# Antibody Fv Variants Against a Helix-Turn-Helix DNA Binding Protein

The target is a helix-turn-helix DNA binding protein: MSESISERVAANVRAEAARAKLSQKHIAVALGLSQSSANRRWLGVTPINVDELYALADSFGVPVTTLLPDDTRARVKSA

The starting Fv, numbered sequentially along each chain: VH: QITLKESGPTLVKPTQTLTLTCTFSGFSVMAINFRASWIRQPPGKALEWLALIIFDDIKNNNPSLKSRLTVTKDTSKNQVVLTMTNMDPVDTATYYCARMSSSRNKYYWGQGTLVTVSS VL: DIQMTQSPSSLSTSVGDRVTITCRASQGIRSYFAWYQQKPGKAPKLLIYEASSLASGVASRFSGSGSGTDFTFTISSLQPEDVATYFCQQRYKYPYTFGQGTKLEIK

In silico complex, binder last:
């Protein structure tokens, strides 16, 4: 596949931030990161780690599985 | 163990301002995963979502009550504070604070406090 | 605001019976949806989140399904302790509105 797991997670984070009306500035504050470090996670250049992902899920008010790749979520839920 | 407790007056006269506090134990309102909501329920009626506050003070209020509601955080007391102006008898309800934890797949609710608005 | 319409408003059935409650959203909410149980004098308890996922410590006889606008809550075999009022909630768009509730009783 041409798109990494981390890039797909970052895309889901961007989608959830938009739905929740939260900016990249919020992501930087939520993760305790500089604006440039948050931007790299936002763009999927630097992977979002597990602790960061759970902090974002709480910020968005969604289960962490909402931020995971759709194919993985669909298979787990259908079982 | 995380607990939430609502505190404030149980009786308020029409037109007065209500102030309720929600005190957190076992969890910090300064945590980066902090998220809290206020919800009310008139006796025998449906739940009504009122407001949301998160760790960096981003706030979302129910638009039907927007001008009447203020939600703030008092970090020195580990509290969330709800202020509601111009109370009316239709605002008689049990008021809850709640926190959802995505990491634990749990919703933490306070016990609720009944606020009666009457002359 | 997104309106949530529950059906039925009340239900009386026997221990061991299958119970079904439905909730309809006035617009699409994907799976940003939860079911709650509330007993008299108590705060609501989360049963189902994300339309179909069981909350921690919730008995397996409870289940949920649906997405978009139509959602279903099921108790596979009613137990005496399941007497309560059940509420749905959408969590897609502020304000996070609730259904009007379904009061469940045992005959």
């Amino acid at each position: 596949m041409s798109e990494s797991i981390s890039e797909r997670v970052a895309a889901n984070v961007r989608a959830e931030a938009a739905r929740a009306k939260l900016s990249q500035k919020h992501i930087a504050v939520a993760l305790g990161l500089s604006q440039s470090s948050a931007n790299r996670r936002w763009l999927g250049v630097t992977p979002i780690n597990v602790d960061e992902l759970y902090a974002l899920a709480d910020s968005f008010g969604v289960p962490v599985t909402t931020l995971l790749p759709d194919d993985t979520r669909a298979r787990v839920k259908s079982a | 163990q995380i607990t939430l407790k609502e505190s404030g007056p149980t009786l308020v006269k029409p037109t007065q301002t209500l102030t309720l506090t929600c005190t957190f134990s076992g969890f910090s309102v300064m945590a980066i995963n902090f998220r809290a909501s206020w919800i009310r329920q008139p006796p025998g009626k449906a739940l009504e979502w009122l407001a949301l506050i998160i760790f960096d003070d981003i706030k979302n209020n129910n638009p039907s009550l927007k001008s009447r509601l203020t939600v703030t955080k008092d970090t020195s007391k580990n509290q969330v504070v709800l202020t509601m102006t111009n109370m009316d008898p239709v605002d008689t309800a049990t008021y809850y604070c709640a926190r959802m934890s995505s990491s634990r797949n749990k919703y933490y609710w306070g016990q609720g406090t009944l606020v009666t608005v009457s002359s | 605001d997104i309106q949530m319409t529950q059906s039925p408003s009340s239900l009386s059935t026997s221990v061991g019976d299958r119970v079904t409650i439905t909730c309809r959203a006035s617009q699409g909410i994907r799976s940003y949806f939860a079911w709650y149980q509330q007993k008299p004098g108590k705060a609501p308890k989360l049963l189902i989140y994300e339309a179909s996922s069981l909350a921690s410590g919730v008995a397996s006889r409870f289940s949920g399904s649906g997405s978009g606008t139509d959602f279903t809550f099921t108790i596979s075999s009613l137990q005496p302790e399941d007497v309560a009022t059940y509420f749905c909630q959408q969590r897609y768009k502020y304000p996070y509105t609730f259904g009007q509730g379904t009061k469940l009783e045992i005959k």

All structures and binding effects described here are computed, and none is measured.

## 1. Light-chain p.Tyr94Asn

Light-chain Tyr94, in CDR-L3, only grazes target Ala20. It would seem that p.Tyr94Asn leaves predicted affinity about where it was. Asparagine finds no lasting contact, and although heavy-chain Arg99 gains a salt bridge to target Asp58, heavy-chain Ser102 loses some packing. The tyrosine apparently contributes little in this setting. The starting design remains the parent sequence, on which the next variant is built.

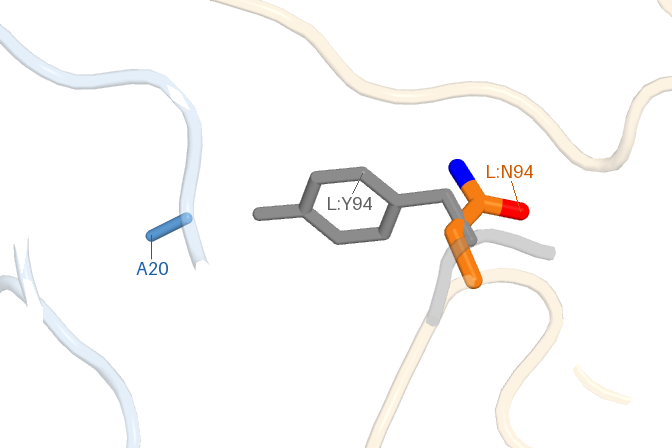
Light-chain p.Tyr94Asn beside target Ala20, with the old side chain gray, the new one orange and the target blue. Here and below, any dashes link polar atoms that lie close in one sampled model; only those that persist from model to model count as bonds in the text.

## 2. Light-chain p.Tyr94Ile

The same tyrosine, at the edge of target Ala20, now gives way to a branched hydrocarbon side chain. Of the parent sequence and this variant, neither is predicted to be the better binder. Isoleucine also fails to settle against the target, suggesting that a shorter side chain offers nothing here, whether polar or nonpolar. Tyr94 stays.

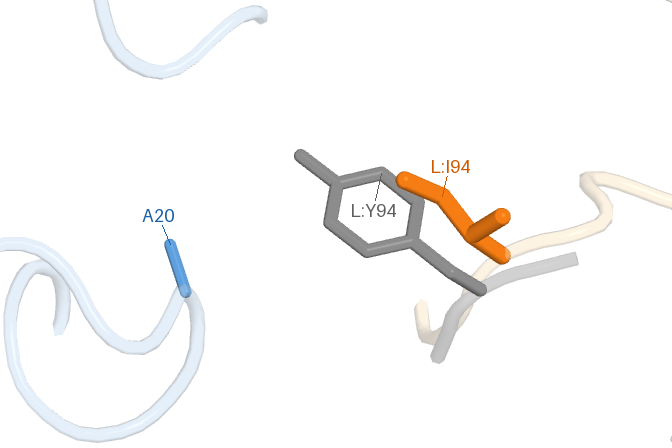
Light-chain p.Tyr94Ile beside target Ala20.

## 3. Light-chain p.Glu50Trp

Light-chain Glu50, in CDR-L2, rests against target Pro63. Predicted affinity after p.Glu50Trp: essentially unchanged. The indole keeps the proline contact and reaches target Thr66, while heavy-chain Ile58 and Ser102 lose packing on target His26 and Ala57, respectively. These changes may offset each other, and the replacement is not kept.

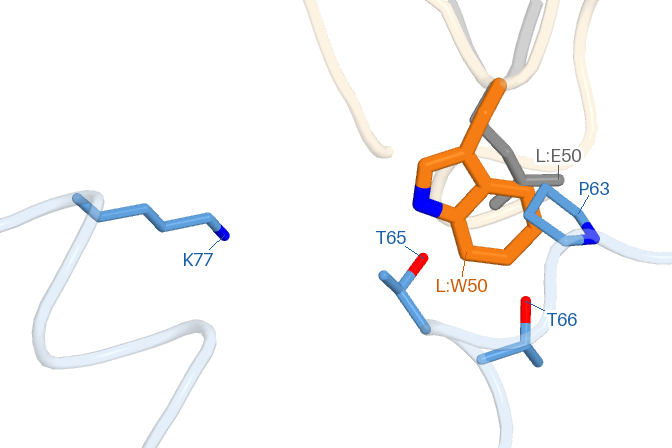
Light-chain p.Glu50Trp with target Pro63, Thr65, Thr66 and Lys77.

## 4. Light-chain p.Glu50Leu

Leucine removes the negative charge that light-chain Glu50 places beside target Pro63. The replacement would seem to leave modelled affinity much as it was. Leucine lies against the same proline. Since glutamate, tryptophan and leucine fare alike, this contact probably tolerates a range of sizes and polarities. The parent sequence keeps Glu50.

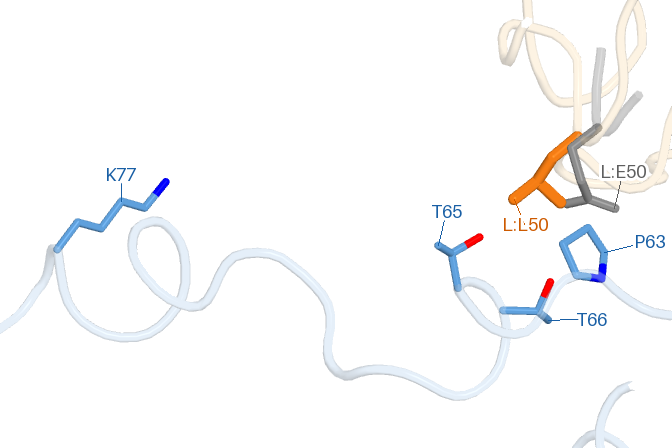
Light-chain p.Glu50Leu with target Pro63, Thr65, Thr66 and Lys77.

## 5. Heavy-chain p.Arg35Val

Heavy-chain Arg35, in CDR-H1, hydrogen-bonds to the backbone of target Ser59 and touches target Gly61. Of the parent sequence and the valine variant, the better predicted binder is the parent, by far. The variant yields no reliable bound structure, so its contacts cannot be described. Valine is short and has no side-chain hydrogen-bond donor, so it plausibly removes an anchor to the backbone near the end of a target helix. Arg35 is retained.

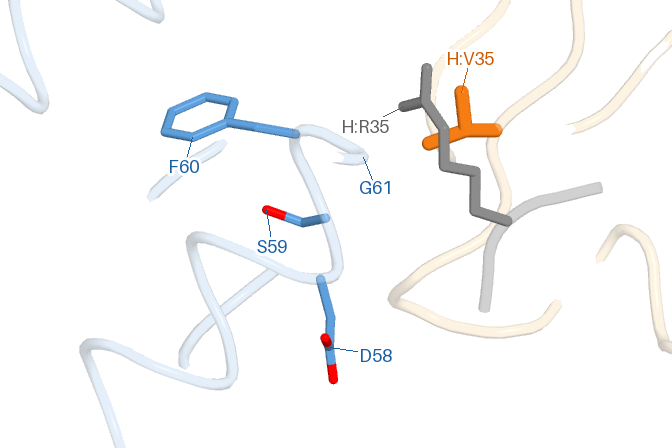
Heavy-chain p.Arg35Val with target Asp58, Ser59, Phe60 and Gly61.

## 6. Heavy-chain p.Ser102Tyr

Heavy-chain Ser102, in CDR-H3, sits against target Ala57 and Asp58, with hydrogen bonds to Asp58 and the backbone of target Val62. Computed affinity after p.Ser102Tyr: improved. Tyrosine keeps the bond from its own backbone to Asp58, bonds to the backbone of target Gly61, and lies across Gly61, Val62 and Pro63. Its broad ring likely covers this target loop more fully than serine can. The variant becomes the parent sequence.

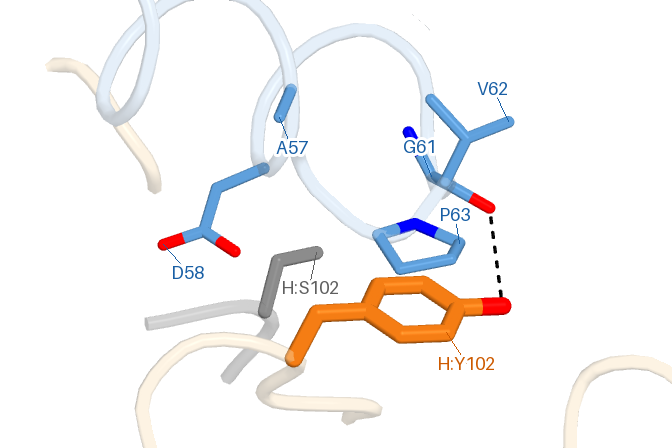
Heavy-chain p.Ser102Tyr with target Ala57, Asp58, Gly61, Val62 and Pro63.

## 7. Heavy-chain p.Asn60Ile

Heavy-chain Asn60, in CDR-H2, makes only glancing contact with target Ala20 and Lys21. It would seem that p.Asn60Ile leaves expected affinity about level. Isoleucine merely brushes Lys21, so its hydrophobic surface probably finds little to bury itself against. The parent sequence is unchanged.

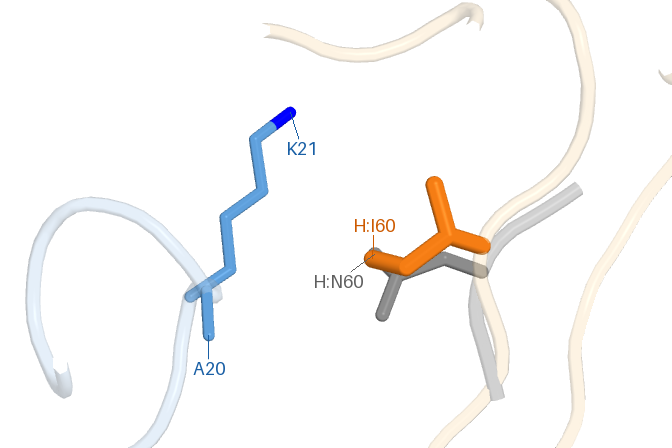
Heavy-chain p.Asn60Ile near target Ala20 and Lys21.

## 8. Heavy-chain p.Ile54Trp

Heavy-chain Ile54, in CDR-H2, packs against target Leu22 and His26. Between the parent sequence and the tryptophan variant, the better predicted binder is the variant. Tryptophan holds both contacts and extends to target Ala20 and Phe60, although heavy-chain Arg35 loses its packing on target Gly61. The larger side chain appears to fill a mostly nonpolar patch that isoleucine only partly occupies. Trp54 is carried forward.

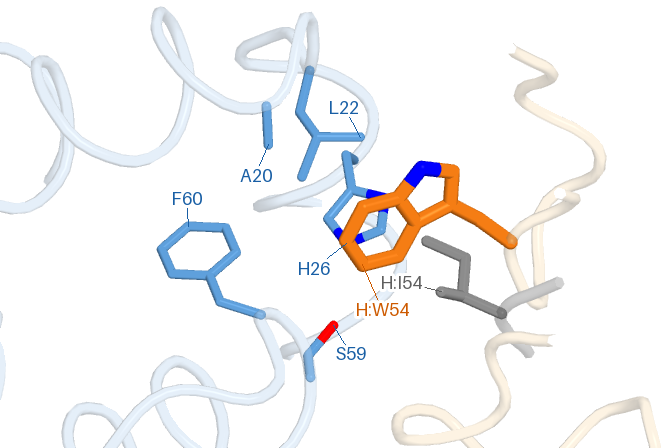
Heavy-chain p.Ile54Trp with target Ala20, Leu22, His26, Ser59 and Phe60.

## 9. Light-chain p.Tyr32Asn

Light-chain Tyr32, in CDR-L1, hydrogen-bonds to target Glu16 and lies against both Glu16 and target Arg19. Predicted affinity after p.Tyr32Asn: greatly reduced. The variant cannot be placed on the target with confidence. Asparagine can form hydrogen bonds, but it probably lacks the reach and flat surface needed to engage these long charged side chains. Tyr32 stays.

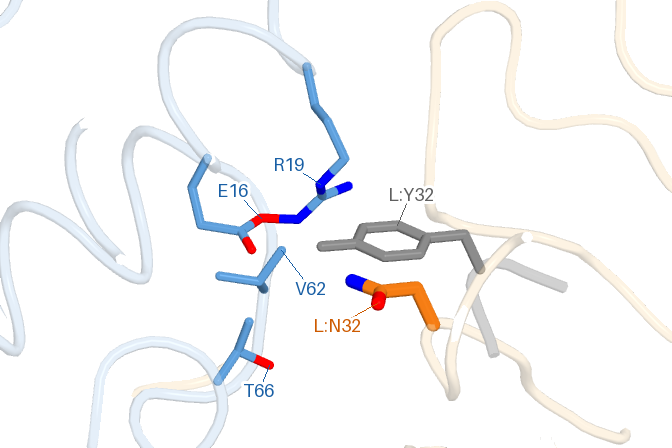
Light-chain p.Tyr32Asn with target Glu16, Arg19, Val62 and Thr66.

## 10. Light-chain p.Arg91Tyr

Light-chain Arg91, in CDR-L3, hydrogen-bonds through its backbone to target Arg19. It would seem that p.Arg91Tyr leaves predicted affinity higher. Tyrosine makes the same backbone bond and adds no target contact, so the contacts do not explain the gain. Removing a positive charge near Arg19 or steadying the antibody loops might help, but both ideas are conjecture. Tyr91 joins the parent sequence.

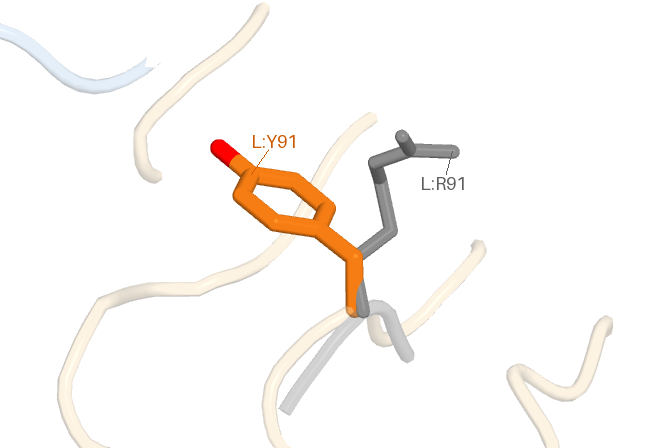
Light-chain p.Arg91Tyr, with no target residue near enough to be drawn.

## 11. Heavy-chain p.Met30Ser

Heavy-chain Met30, in CDR-H1, has no persistent contact with the target. Of the parent sequence and the serine variant, neither is expected to bind appreciably better. Serine likewise stays clear of the target, which suggests that this position has little role in recognition despite lying in a CDR. Met30 is kept.

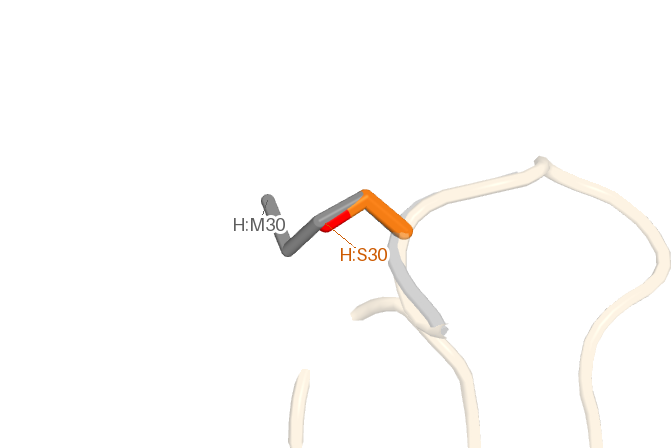
Heavy-chain p.Met30Ser, with no target residue close enough to appear.

## 12. Heavy-chain p.Trp54Ala

Heavy-chain Trp54 spans target Ala20, Leu22, His26 and Phe60, and alanine trims its side chain to a methyl group. Modelled affinity after p.Trp54Ala: sharply reduced. Alanine makes no stable contact, and hydrogen bonds from heavy-chain Ile32 to target Ser59 and from light-chain Tyr94 to target Ala20 also disappear. Together with the isoleucine comparison, this suggests that bulk here both covers the target and supports neighbouring interactions. Trp54 remains.

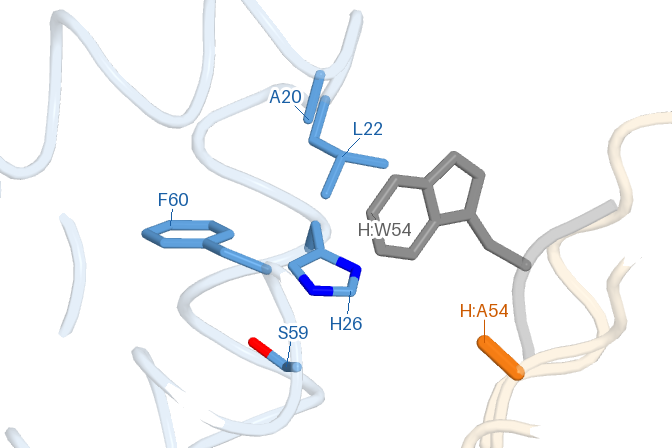
Heavy-chain p.Trp54Ala with target Ala20, Leu22, His26, Ser59 and Phe60.

## 13. Light-chain p.Tyr94Phe

In the current parent sequence, light-chain Tyr94 packs against target Ala20 and Lys21 and hydrogen-bonds to the Ala20 backbone. Of the parent and the phenylalanine variant, the parent is predicted to bind far better, and it is retained. Phenylalanine preserves the packing but, lacking the hydroxyl, loses the bond.

Asparagine and isoleucine are tolerated in variants 1 and 2, where the parent's tyrosine makes no such bond. The hydroxyl therefore seems to matter once the surrounding interface brings it into play, so tolerance in one background need not carry over to another.

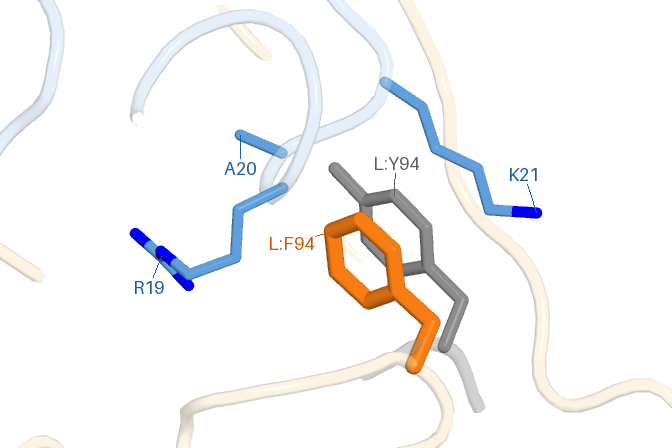
Light-chain p.Tyr94Phe with target Arg19, Ala20 and Lys21.

## 14. Heavy-chain p.Ile58Arg

Heavy-chain Ile58, in CDR-H2, makes a nonpolar contact with target Leu22. It would seem that p.Ile58Arg leaves computed affinity much lower. Arginine still touches Leu22 and adds a hydrogen bond to the backbone of target Lys21, while heavy-chain Ile32 loses its backbone bond to target Ser59. These contacts hardly explain so large a drop, although partly burying a charge beside leucine could be costly. Ile58 stays.

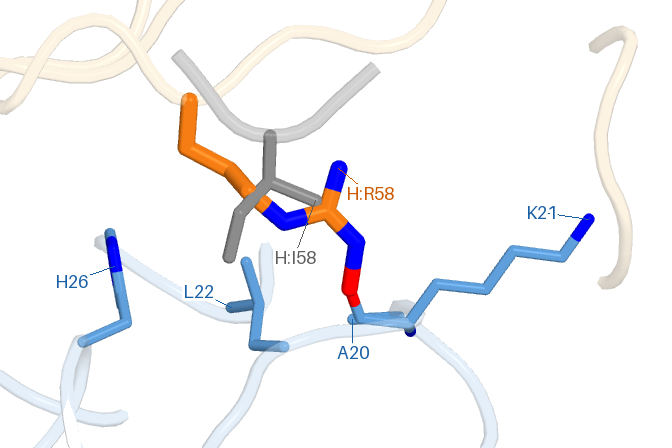
Heavy-chain p.Ile58Arg with target Ala20, Lys21, Leu22 and His26.

## 15. Heavy-chain p.Phe55Tyr

Heavy-chain Phe55, in CDR-H2, lies along a target helix at His26, Val29 and Ala30. Between the parent sequence and the tyrosine variant, the better predicted binder is the parent. Tyrosine keeps this packing and adds hydrogen bonds to the backbone of His26 and Ala30, while light-chain Tyr32 loses its packing on target Glu16. The new bonds may not repay the cost of stripping water from the hydroxyl. Phe55 is retained.

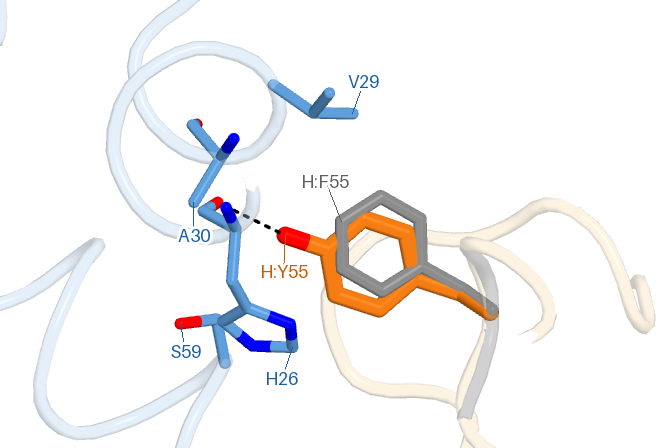
Heavy-chain p.Phe55Tyr with target His26, Val29, Ala30 and Ser59.

## 16. Heavy-chain p.Ile32Asn and p.Asn60Arg

This variant combines two heavy-chain replacements. Ile32, in CDR-H1, touches target Ala30 and bonds through its backbone to target Ser59, while Asn60, in CDR-H2, skims target Ala20 and Lys21. Predicted affinity after p.Ile32Asn and p.Asn60Arg together: improved.

Asn32 keeps the Ala30 contact without the backbone bond, and Arg60 hydrogen-bonds to the Lys21 backbone. Heavy-chain Arg35 gains packing on target Ser59 and Gly61, and heavy-chain Trp54 trades its contacts with target Ala20 and Phe60 for a bond to the Ser59 backbone. Arginine may supply a reach that asparagine and isoleucine lack at position 60, but neither replacement is tested alone, so the credit cannot be divided. Both are carried forward.

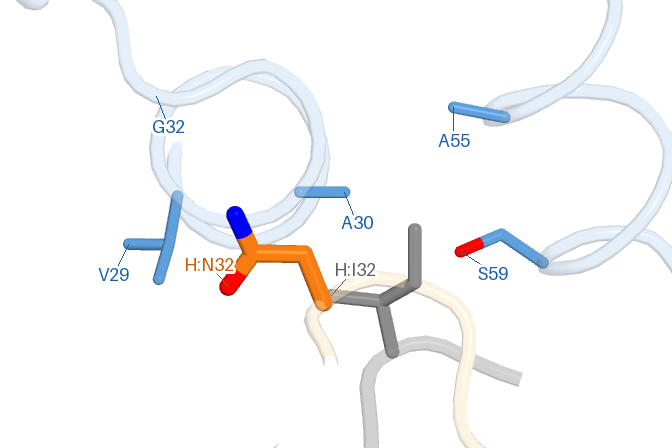
Heavy-chain p.Ile32Asn with target Val29, Ala30, Gly32, Ala55 and Ser59.

## 17. Light-chain p.Tyr92Ile

Light-chain Tyr92, in CDR-L3, rests against target Arg19 and hydrogen-bonds to it through its own backbone. It would seem that p.Tyr92Ile leaves predicted affinity lower. Isoleucine retains both interactions, but among other shifts, heavy-chain Phe55 loses target His26 and Ala30, and heavy-chain Ser103 loses its bond to the backbone of target Val64. An aromatic ring may suit the flat, charged end of arginine better and help orient the Fv. Tyr92 stays.

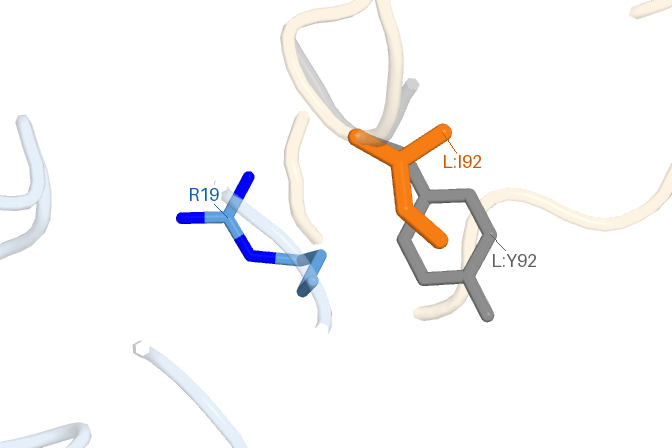
Light-chain p.Tyr92Ile beside target Arg19.

## The resulting design

The best design overall is variant 16: VH: QITLKESGPTLVKPTQTLTLTCTFSGFSVMANNFRASWIRQPPGKALEWLALIWFDDIKRNNPSLKSRLTVTKDTSKNQVVLTMTNMDPVDTATYYCARMSYSRNKYYWGQGTLVTVSS VL: DIQMTQSPSSLSTSVGDRVTITCRASQGIRSYFAWYQQKPGKAPKLLIYEASSLASGVASRFSGSGSGTDFTFTISSLQPEDVATYFCQQYYKYPYTFGQGTKLEIK

It carries heavy-chain p.Ile32Asn, p.Ile54Trp, p.Asn60Arg and p.Ser102Tyr with light-chain p.Arg91Tyr, and is predicted to bind far better than the starting Fv.

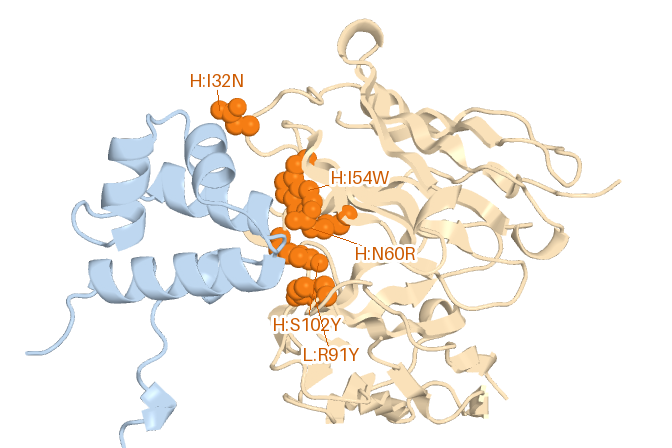
The whole final complex, with the target pale blue, the binder pale orange and side chains that differ from the start as orange spheres.

## What the target wants from a binder

The predictions favor a large aromatic at heavy-chain 54 and nonpolar residues at heavy-chain 55 and 58, together covering target Leu22, His26, Val29 and Ala30. They also favor heavy-chain Tyr102 across the target loop from Gly61 to Pro63, with heavy-chain Arg35 reaching the backbone of target Ser59. Heavy-chain Asn32 and Arg60 are favored as a pair. Heavy-chain Asn33, Ser101 and Arg104 provide polar partners for target Asp58, though no variant tests them.

On the light chain, the predictions favor tyrosines: Tyr32 against target Glu16 and Arg19, Tyr92 against Arg19, Tyr94 bonding to the backbone of target Ala20, and Tyr91 for reasons the contacts leave open. Light-chain 50 and heavy-chain 30 tolerate the replacements tried.

The predictions disfavor shrinking heavy-chain Arg35 or Trp54, removing the ring of light-chain Tyr32 or Tyr92, and removing the hydroxyl of light-chain Tyr94 once it is engaged. They also argue against a hydroxyl at heavy-chain 55 or a positive charge at heavy-chain 58, even though each adds hydrogen bonding to the target.